Reshaping a nanobody against a helix-turn-helix protein

A glycine-rich loop gives a binder few side chains to grip, and its exposed backbone groups need hydrogen-bond partners once water is displaced. This site, on a helix-turn-helix protein from Actinomycetes, combined such a loop with flanking helices that carried both hydrophobic and polar residues. The binder was a nanobody, a single antibody domain with three recognition loops, CDR1 to CDR3. All structures and shifts in binding described here came from computation, and none was checked by experiment.

Target sequence: MSQRPSPRGGTEAHPRDRPEYLVTEELAARFRTADSTIRYWRMIGYGPRGVKVGRRVLYSLAEVEKFEAELAASSETA

Starting nanobody: QVQLVESGGGLVQAEGSLRLSCLVSGDGAILPQAGWYRQAPGKQREFVARINYYGDITYADSVRGRFTISKDNSKKTLYLQMGSLQPEDTAVYYCRLERYSSYWGQGTQVTVSS

Here is the predicted structure of the unmutated complex.
């Protein structure tokens, strides 16, 4: 049985703290979708481009924001 | 829903060129993974070319060097530039969009005469 630290058991978030990188779960939460959707995006070459570091895929905030901007532009031209 | 409309097909002489277009319309974001397939009479539908969101491209061996896939995200359009056409390239060409599921166009006829 594995236990992981609970992020809700800690102190308040610092107002200037924001992640420079997101992991799969954080990206899924940002887009209000499942982790499996993010993994599927990687398989088909879609979404923010990630970089594999060890066992994790990291998504820079810059790449995430670039993808979000492209989504917004696509909706506007629809 | 998403609609795919192919255009640019027609009759062309051997060694000629054609450019196919596939316009993506309806509810949808930018082009994720998109590609071209073709089906000649009496044969199974076969892969031709594919481009993903990042611009990574894959070609079938039979068309490598003669065909070029590209896309224009602002126009939501996928292209296939076909050069050095041969009678064996005669087929109905289908546009395919891969998102949460596969979407297909109705196809455009390409006929290459000798």
């Amino acid at each position: 049985m594995s236990q992981r630290p609970s992020p809700r058991g800690g102190t308040e978030a610092h107002p200037r703290d924001r992640p420079e990188y997101l992991v799969t779960e954080e990206l899924a939460a940002r887009f209000r979708t499942a982790d499996s959707t993010i993994r599927y995006w990687r398989m088909i070459g879609y979404g923010p481009r990630g970089v594999k570091v060890g066992r994790r895929v990291l998504y820079s905030l810059a790449e995430v924001e670039k993808f979000e901007a492209e989504l917004a532009a696509s909706s506007e031209t629809a | 829903q998403v609609q795919l409309v192919e255009s640019g097909g027609g009759l062309v002489q051997a060694e000629g060129s054609l450019r196919l277009s596939c316009l993506v319309s309806g509810d949808g974001a930018i082009l994720p993974q998109a590609g071209w397939y073709r089906q000649a009479p009496g044969k199974q539908r076969e892969f031709v070319a594919r481009i993903n969101y990042y611009g990574d491209i894959t070609y079938a061996d039979s068309v490598r060097g003669r065909f070029t896939i590209s896309k224009d995200n602002s126009k939501k359009t996928l292209y296939l530039q076909m050069g050095s056409l041969q009678p064996e390239d005669t087929a109905v060409y289908y546009c395919r969009l891969e998102r949460y599921s596969s979407y297909w166009g109705q196809g455009t006829q390409v006929t290459v005469s000798s």

Residues are numbered sequentially along each chain, not by an antibody scheme. Each variant was built from and compared with the working design, the best one so far, which at first was the starting nanobody.

The first variant combined G28I and A29V in CDR1 with Y53T in CDR2. Gly28 and Ala29 had only grazed target Ser74. Tyr53 had packed against target Tyr46, Gly47 and Phe67, hydrogen-bonded to Glu70, and formed a backbone-to-backbone hydrogen bond with Gly45. The changes were predicted to impair binding severely and were dropped. No reliable binding mode emerged. Threonine probably could not span loop and helix as tyrosine had, although the bulkier CDR1 residues may also have interfered.

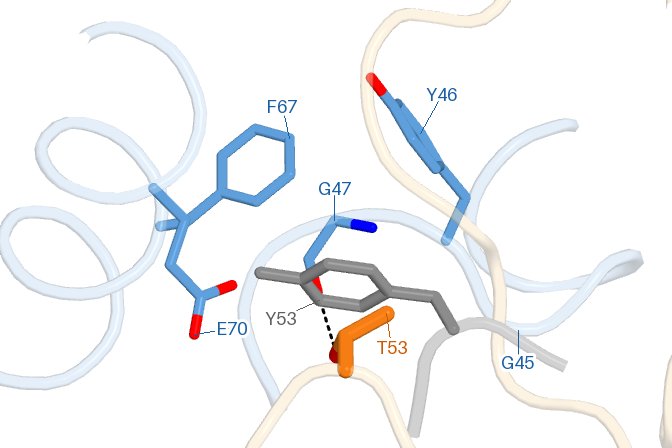
Y53T near target Gly45, Tyr46, Gly47, Phe67 and Glu70, with the old side chain gray, the new one orange and target residues blue. Here and below, any dashes link polar atoms that lie close in one sampled model; the text goes by what most predictions agree on, which may be fewer bonds.

Y100R changed a CDR3 tyrosine that had no steady contact with the target. Predicted binding was essentially unchanged, so the working design stayed as it was. The arginine found no lasting partner either, which probably explains why trading a ring for a positive charge mattered so little.

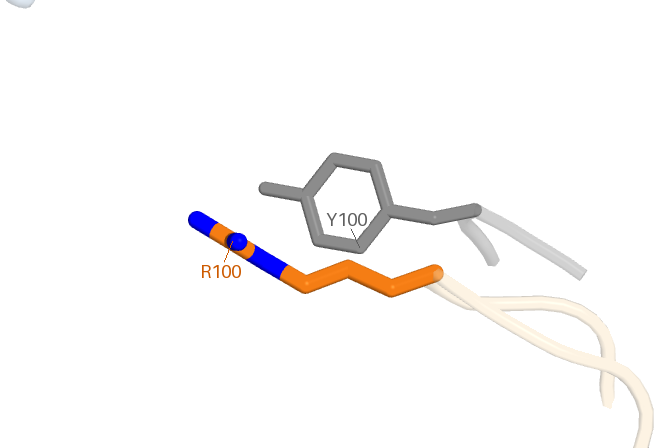
Y100R, with no target residue close enough to be drawn.

I30S, N52Q and R99Y together touched all three loops. Ile30 had rested against target Glu70 and made a backbone hydrogen bond to Ser74, Asn52 had lain against target Gly45, and Arg99 had hydrogen-bonded through its backbone to target Tyr40. This variant was predicted to impair binding greatly and was set aside. Its position on the target was uncertain. Serine may have given up useful packing, or glutamine may have crowded the target loop, but the effects could not be separated.

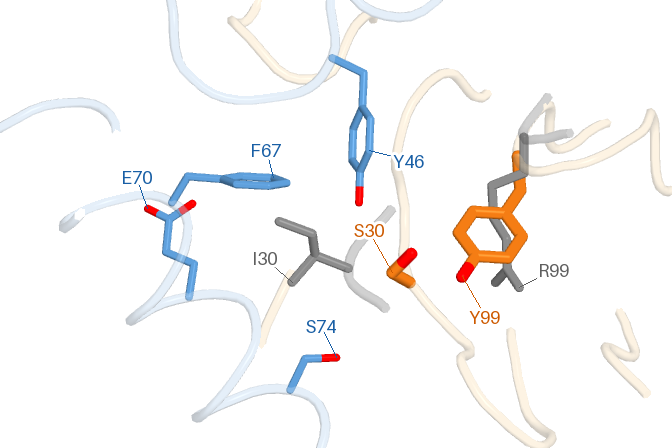
I30S and R99Y overlaid on the earlier design's pose, near target Tyr46, Phe67, Glu70 and Ser74.

Y53N and Y54K replaced the neighbouring CDR2 tyrosines. While Tyr53 had bridged the target's loop and helix, Tyr54 had lain along the loop from Gly45 to Arg49, hydrogen-bonding to the backbone of Tyr46, Gly47 and Pro48. A large loss of binding was predicted, and the pair was discarded. The complex could not be modelled with confidence. Losing both rings plausibly removed much of the flat surface that covered the loop.

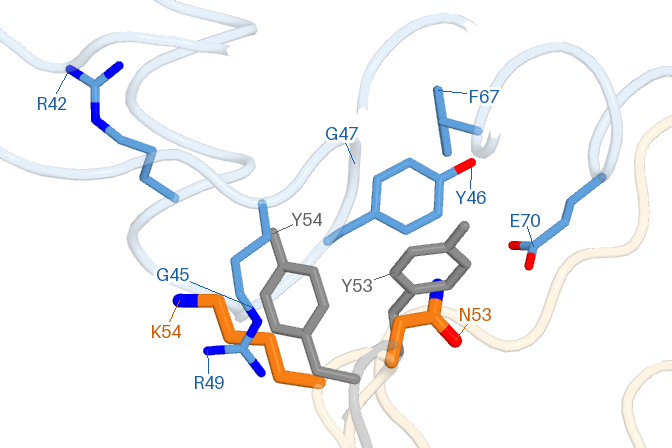
Y53N and Y54K overlaid on the earlier design's pose, near target Gly45, Tyr46, Gly47, Arg49, Phe67 and Glu70.

The next variant carried Q33F, Y54R and R99E. Gln33 in CDR1 had brushed target Ile44, Tyr54 had covered the target loop, and Arg99 had made its backbone bond to target Tyr40. The combination was predicted to impair binding sharply and was not kept. No dependable pose was found. A flexible arginine may have been a poor substitute for the rigid ring, though the added bulk at 33 and the reversed charge at 99 were also possible causes.

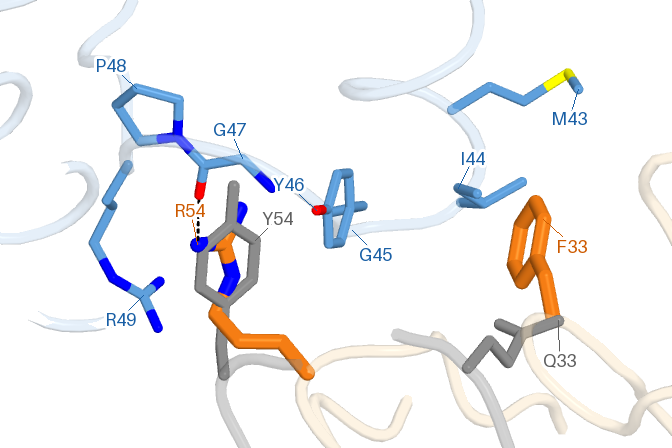
Y54R and Q33F near target Ile44 and the loop from Gly45 to Arg49.

R99F was then paired with Y100R in CDR3. Arg99 had engaged target Tyr40 through its backbone, and Tyr100 had held no steady contact. The pair was predicted to improve binding and became the working design. Phe99 packed against target Tyr46, while the backbone bond to Tyr40 now came from Arg100. Since Y100R alone had been neutral, the gain probably came from setting an aromatic ring against the target tyrosine, although the arginine may have helped in this new context.

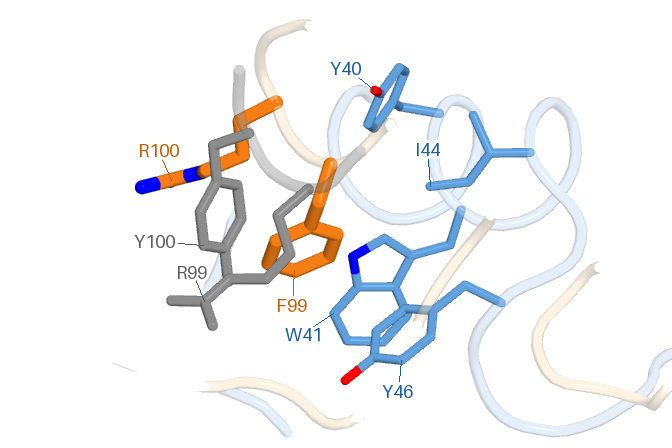
R99F and Y100R near target Tyr40, Trp41, Ile44 and Tyr46.

Y53V and D56E both fell in CDR2. Tyr53 had kept its packing on target Tyr46 and Phe67 and its bonds to Gly45 and Glu70, and Asp56 had formed a salt bridge with target Arg49. Binding was predicted to be much weaker, so neither change was adopted here. The nanobody could not be placed reliably. Glutamate preserved the negative charge, whereas valine lacked both ring and hydroxyl, making Y53V the likelier cause.

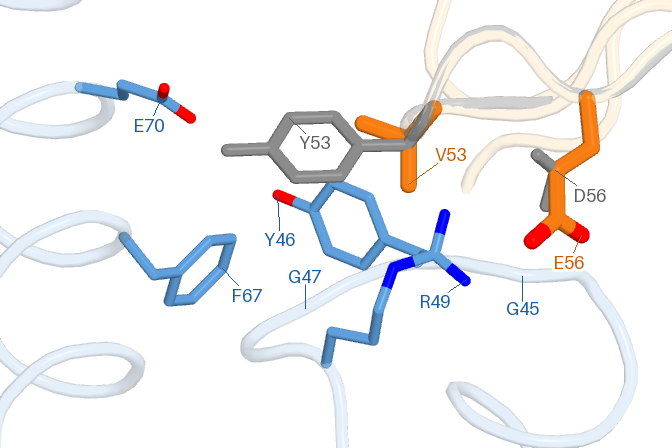
Y53V and D56E overlaid on the earlier design's pose, near target Gly45, Tyr46, Arg49, Phe67 and Glu70.

Y54E, made alone, replaced the tyrosine that ran along target Gly45 to Arg49 and bonded to the loop's backbone. It was predicted to impair binding severely and was rejected. No convincing complex remained, and this time the loss could be assigned to one position. A negative charge might have seemed suitable near target Arg49, but glutamate has no broad ring and, when ionized, cannot donate a side-chain hydrogen bond to backbone carbonyls. Shape and hydrogen bonding apparently mattered more than charge.

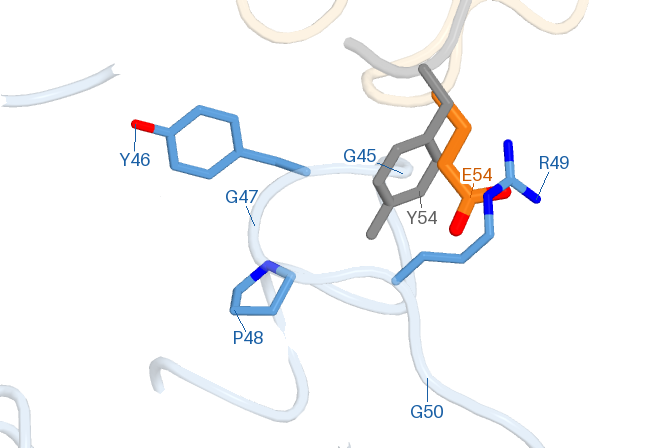
Y54E overlaid on the earlier design's pose, beside target Gly45 to Gly50.

P32T changed a CDR1 proline that had packed against target Tyr46. This single change was predicted to impair binding greatly, and proline was retained. Thr32 still touched Tyr46, but the nanobody's Phe99 no longer did. Proline restricts the backbone and offers a compact nonpolar ring, so it may have organized the surface on which both loops met the target tyrosine.

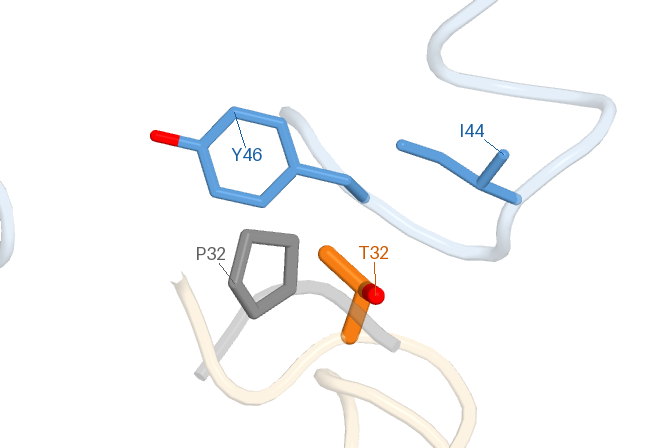
P32T near target Ile44 and Tyr46.

Q33L, D56E and S102T came together. In the working design, Gln33 had packed against target Ile44, Asp56 had paired with target Arg49, and Ser102 in CDR3 had lacked a steady contact. The set was predicted to improve binding, and all three changes were carried forward. Leu33 packed on Ile44, Glu56 kept the salt bridge, Thr102 remained out of contact, and the nanobody's Ile30 gained packing against target Ser74. Matching leucine to a hydrophobic isoleucine was a plausible source of the gain, but no change was isolated. The tolerance of Glu56 also strengthened the case against valine in the earlier Y53V variant.

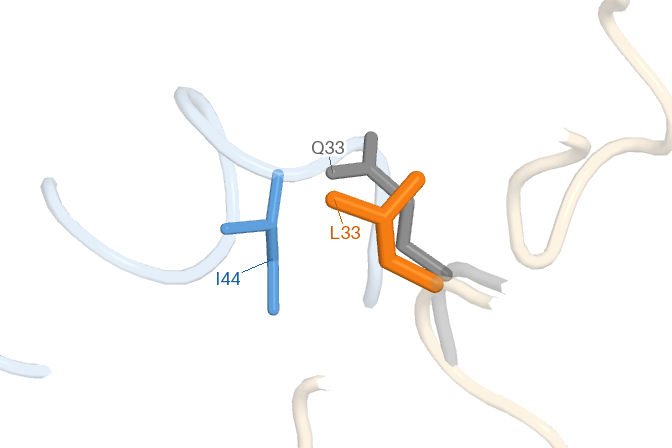
Q33L beside target Ile44.

T58E introduced a negative charge at a CDR2 position with no lasting target contact. It was predicted to leave binding about the same and was not taken up. Glu58 also made no steady contact, so its charge presumably faced solvent.

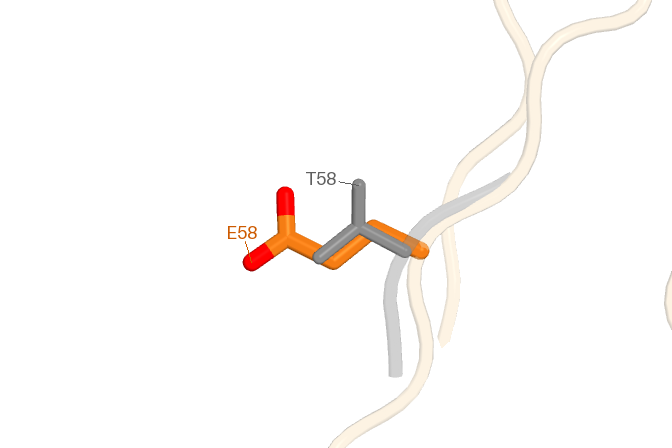
T58E, with no target residue near enough to appear.

I30V and L33P altered CDR1, where Ile30 had packed against target Ser74 and Leu33 against target Ile44. Together they were predicted to impair binding, and the working design was kept. Val30 only skimmed Ser74. Pro33 touched both Ile44 and Tyr46, but the nanobody's Glu98 lost its hydrogen bond to target Tyr40. The shorter valine may have loosened one edge of the interface, or a second consecutive proline may have shifted the backbone and disturbed CDR3.

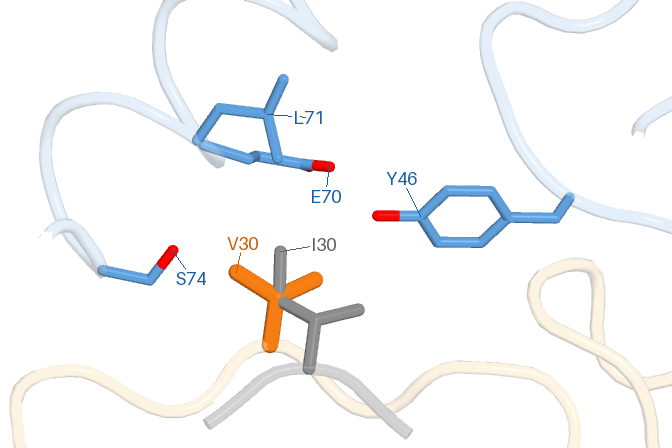
I30V near target Tyr46, Glu70, Leu71 and Ser74.

N52R and Y54V returned to CDR2. Asn52 had sat against target Gly45, and Tyr54 had supplied packing and hydrogen bonds along the same loop. The prediction was a steep drop in binding, and both changes were abandoned. No trustworthy pose was obtained. Valine could not reproduce the tyrosine's reach or its hydroxyl, and arginine may have been too large for the close approach to glycine.

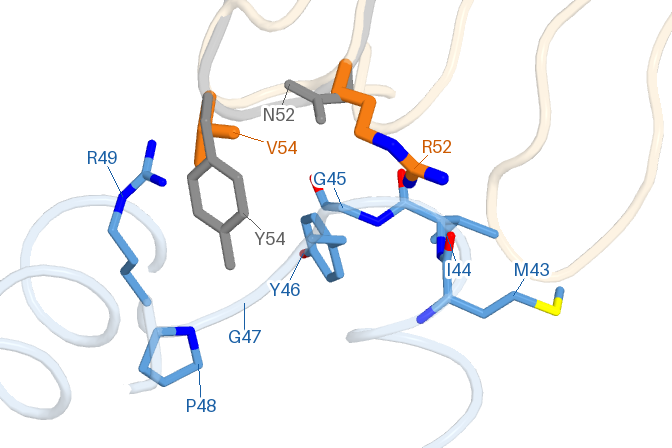
N52R and Y54V overlaid on the earlier design's pose, near target Met43 to Arg49.

Another CDR2 variant joined N52D, Y54Q and E56L, replacing the residues that had touched target Gly45, covered the loop and formed the salt bridge to target Arg49. These changes were predicted to impair binding heavily and went no further. The binding mode was again unresolved. Glutamine can donate hydrogen bonds but lacks an aromatic face, leucine cannot form a salt bridge, and aspartate may have brought an unpaired charge against the loop. Any of these could have contributed.

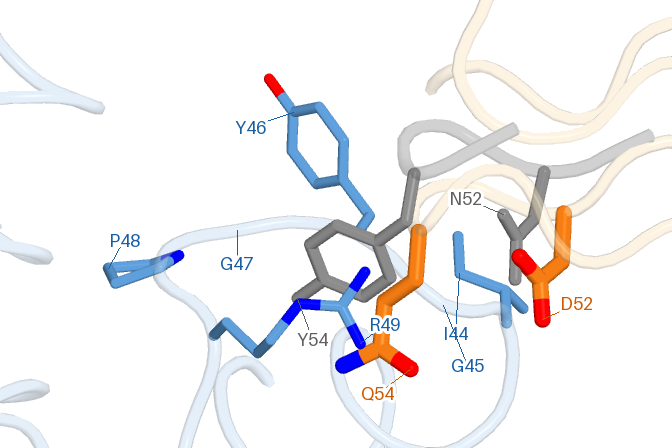
N52D and Y54Q overlaid on the earlier design's pose, near target Ile44 to Arg49.

I57T put a smaller, polar side chain at a CDR2 position that had no steady contact with the target. No appreciable change in binding was predicted, and isoleucine stayed. Thr57 made no lasting contact either, suggesting that this position contributed little despite adjoining the nanobody's Glu56.

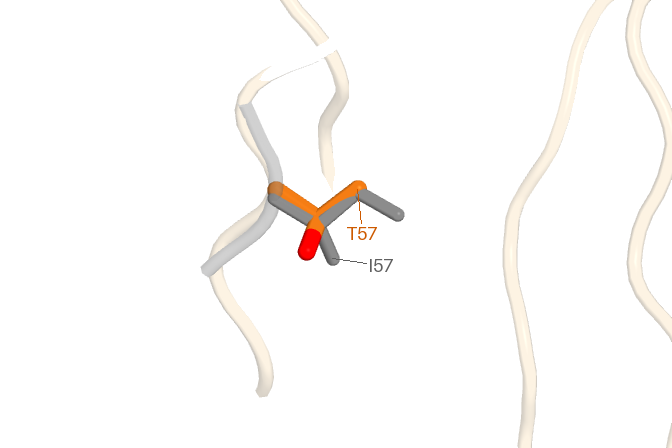
I57T, with no target residue within drawing range.

A34M enlarged a CDR1 residue that had no steady contact with the target. It was predicted to improve binding and entered the working design. Met34 made no steady contact itself, but Tyr53 regained packing on target Gly47, Tyr54 regained it on target Pro48, and Phe99 reached target Ile44. Direct contact therefore did not explain the gain. Methionine may have filled space within the nanobody and helped position its loops.

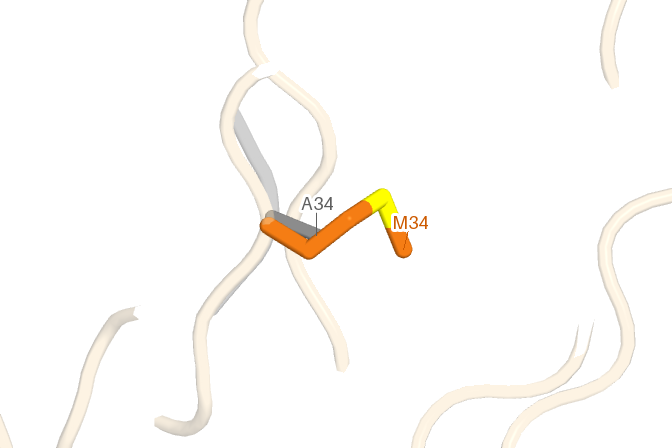
A34M, with no target residue close enough to be shown.

That variant was the best overall. It carried Q33L, A34M, D56E, R99F, Y100R and S102T, had a confidently modelled interface, and was predicted to bind far better than the starting nanobody.

Final nanobody: QVQLVESGGGLVQAEGSLRLSCLVSGDGAILPLMGWYRQAPGKQREFVARINYYGEITYADSVRGRFTISKDNSKKTLYLQMGSLQPEDTAVYYCRLEFRSTYWGQGTQVTVSS

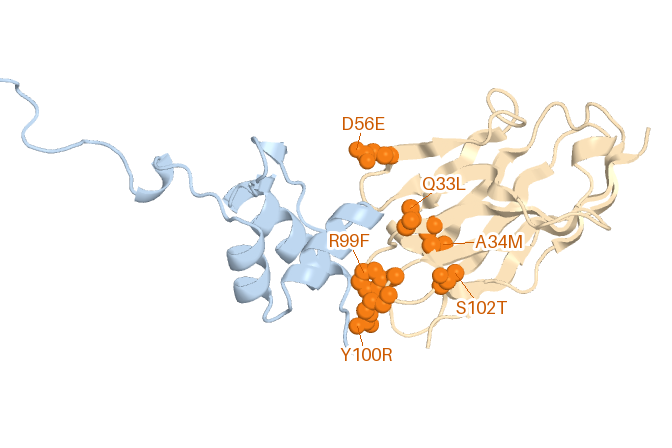
The whole final complex, with the target pale blue, the nanobody pale orange and side chains that differ from the start as orange spheres.

For this target, the predictions favor a pair of CDR2 tyrosines: Tyr54 covering the target's Gly45 to Arg49 loop and bonding to its backbone, and Tyr53 reaching from that loop to target Phe67 and Glu70. Beside them, the favored design kept compact Asn52 against target Gly45 and an acidic residue at 56 opposite target Arg49. The predictions also favor nonpolar packing around target Ile44 and Tyr46, supplied by Pro32, Leu33 and Phe99, with Met34 as likely indirect support. At the edges, Ile30 ended up against target Phe67, while Glu98 and the backbone of Arg100 hydrogen-bonded to target Tyr40.

The predictions argue most directly against glutamate at 54 and threonine at 32, each tested alone. Every variant that put a nonaromatic residue at 53 or 54 fared much worse, although most carried other changes too, and shortening residue 30 while adding proline at 33 was also unfavorable. The changes tried at 57 and 58 offered no predicted benefit.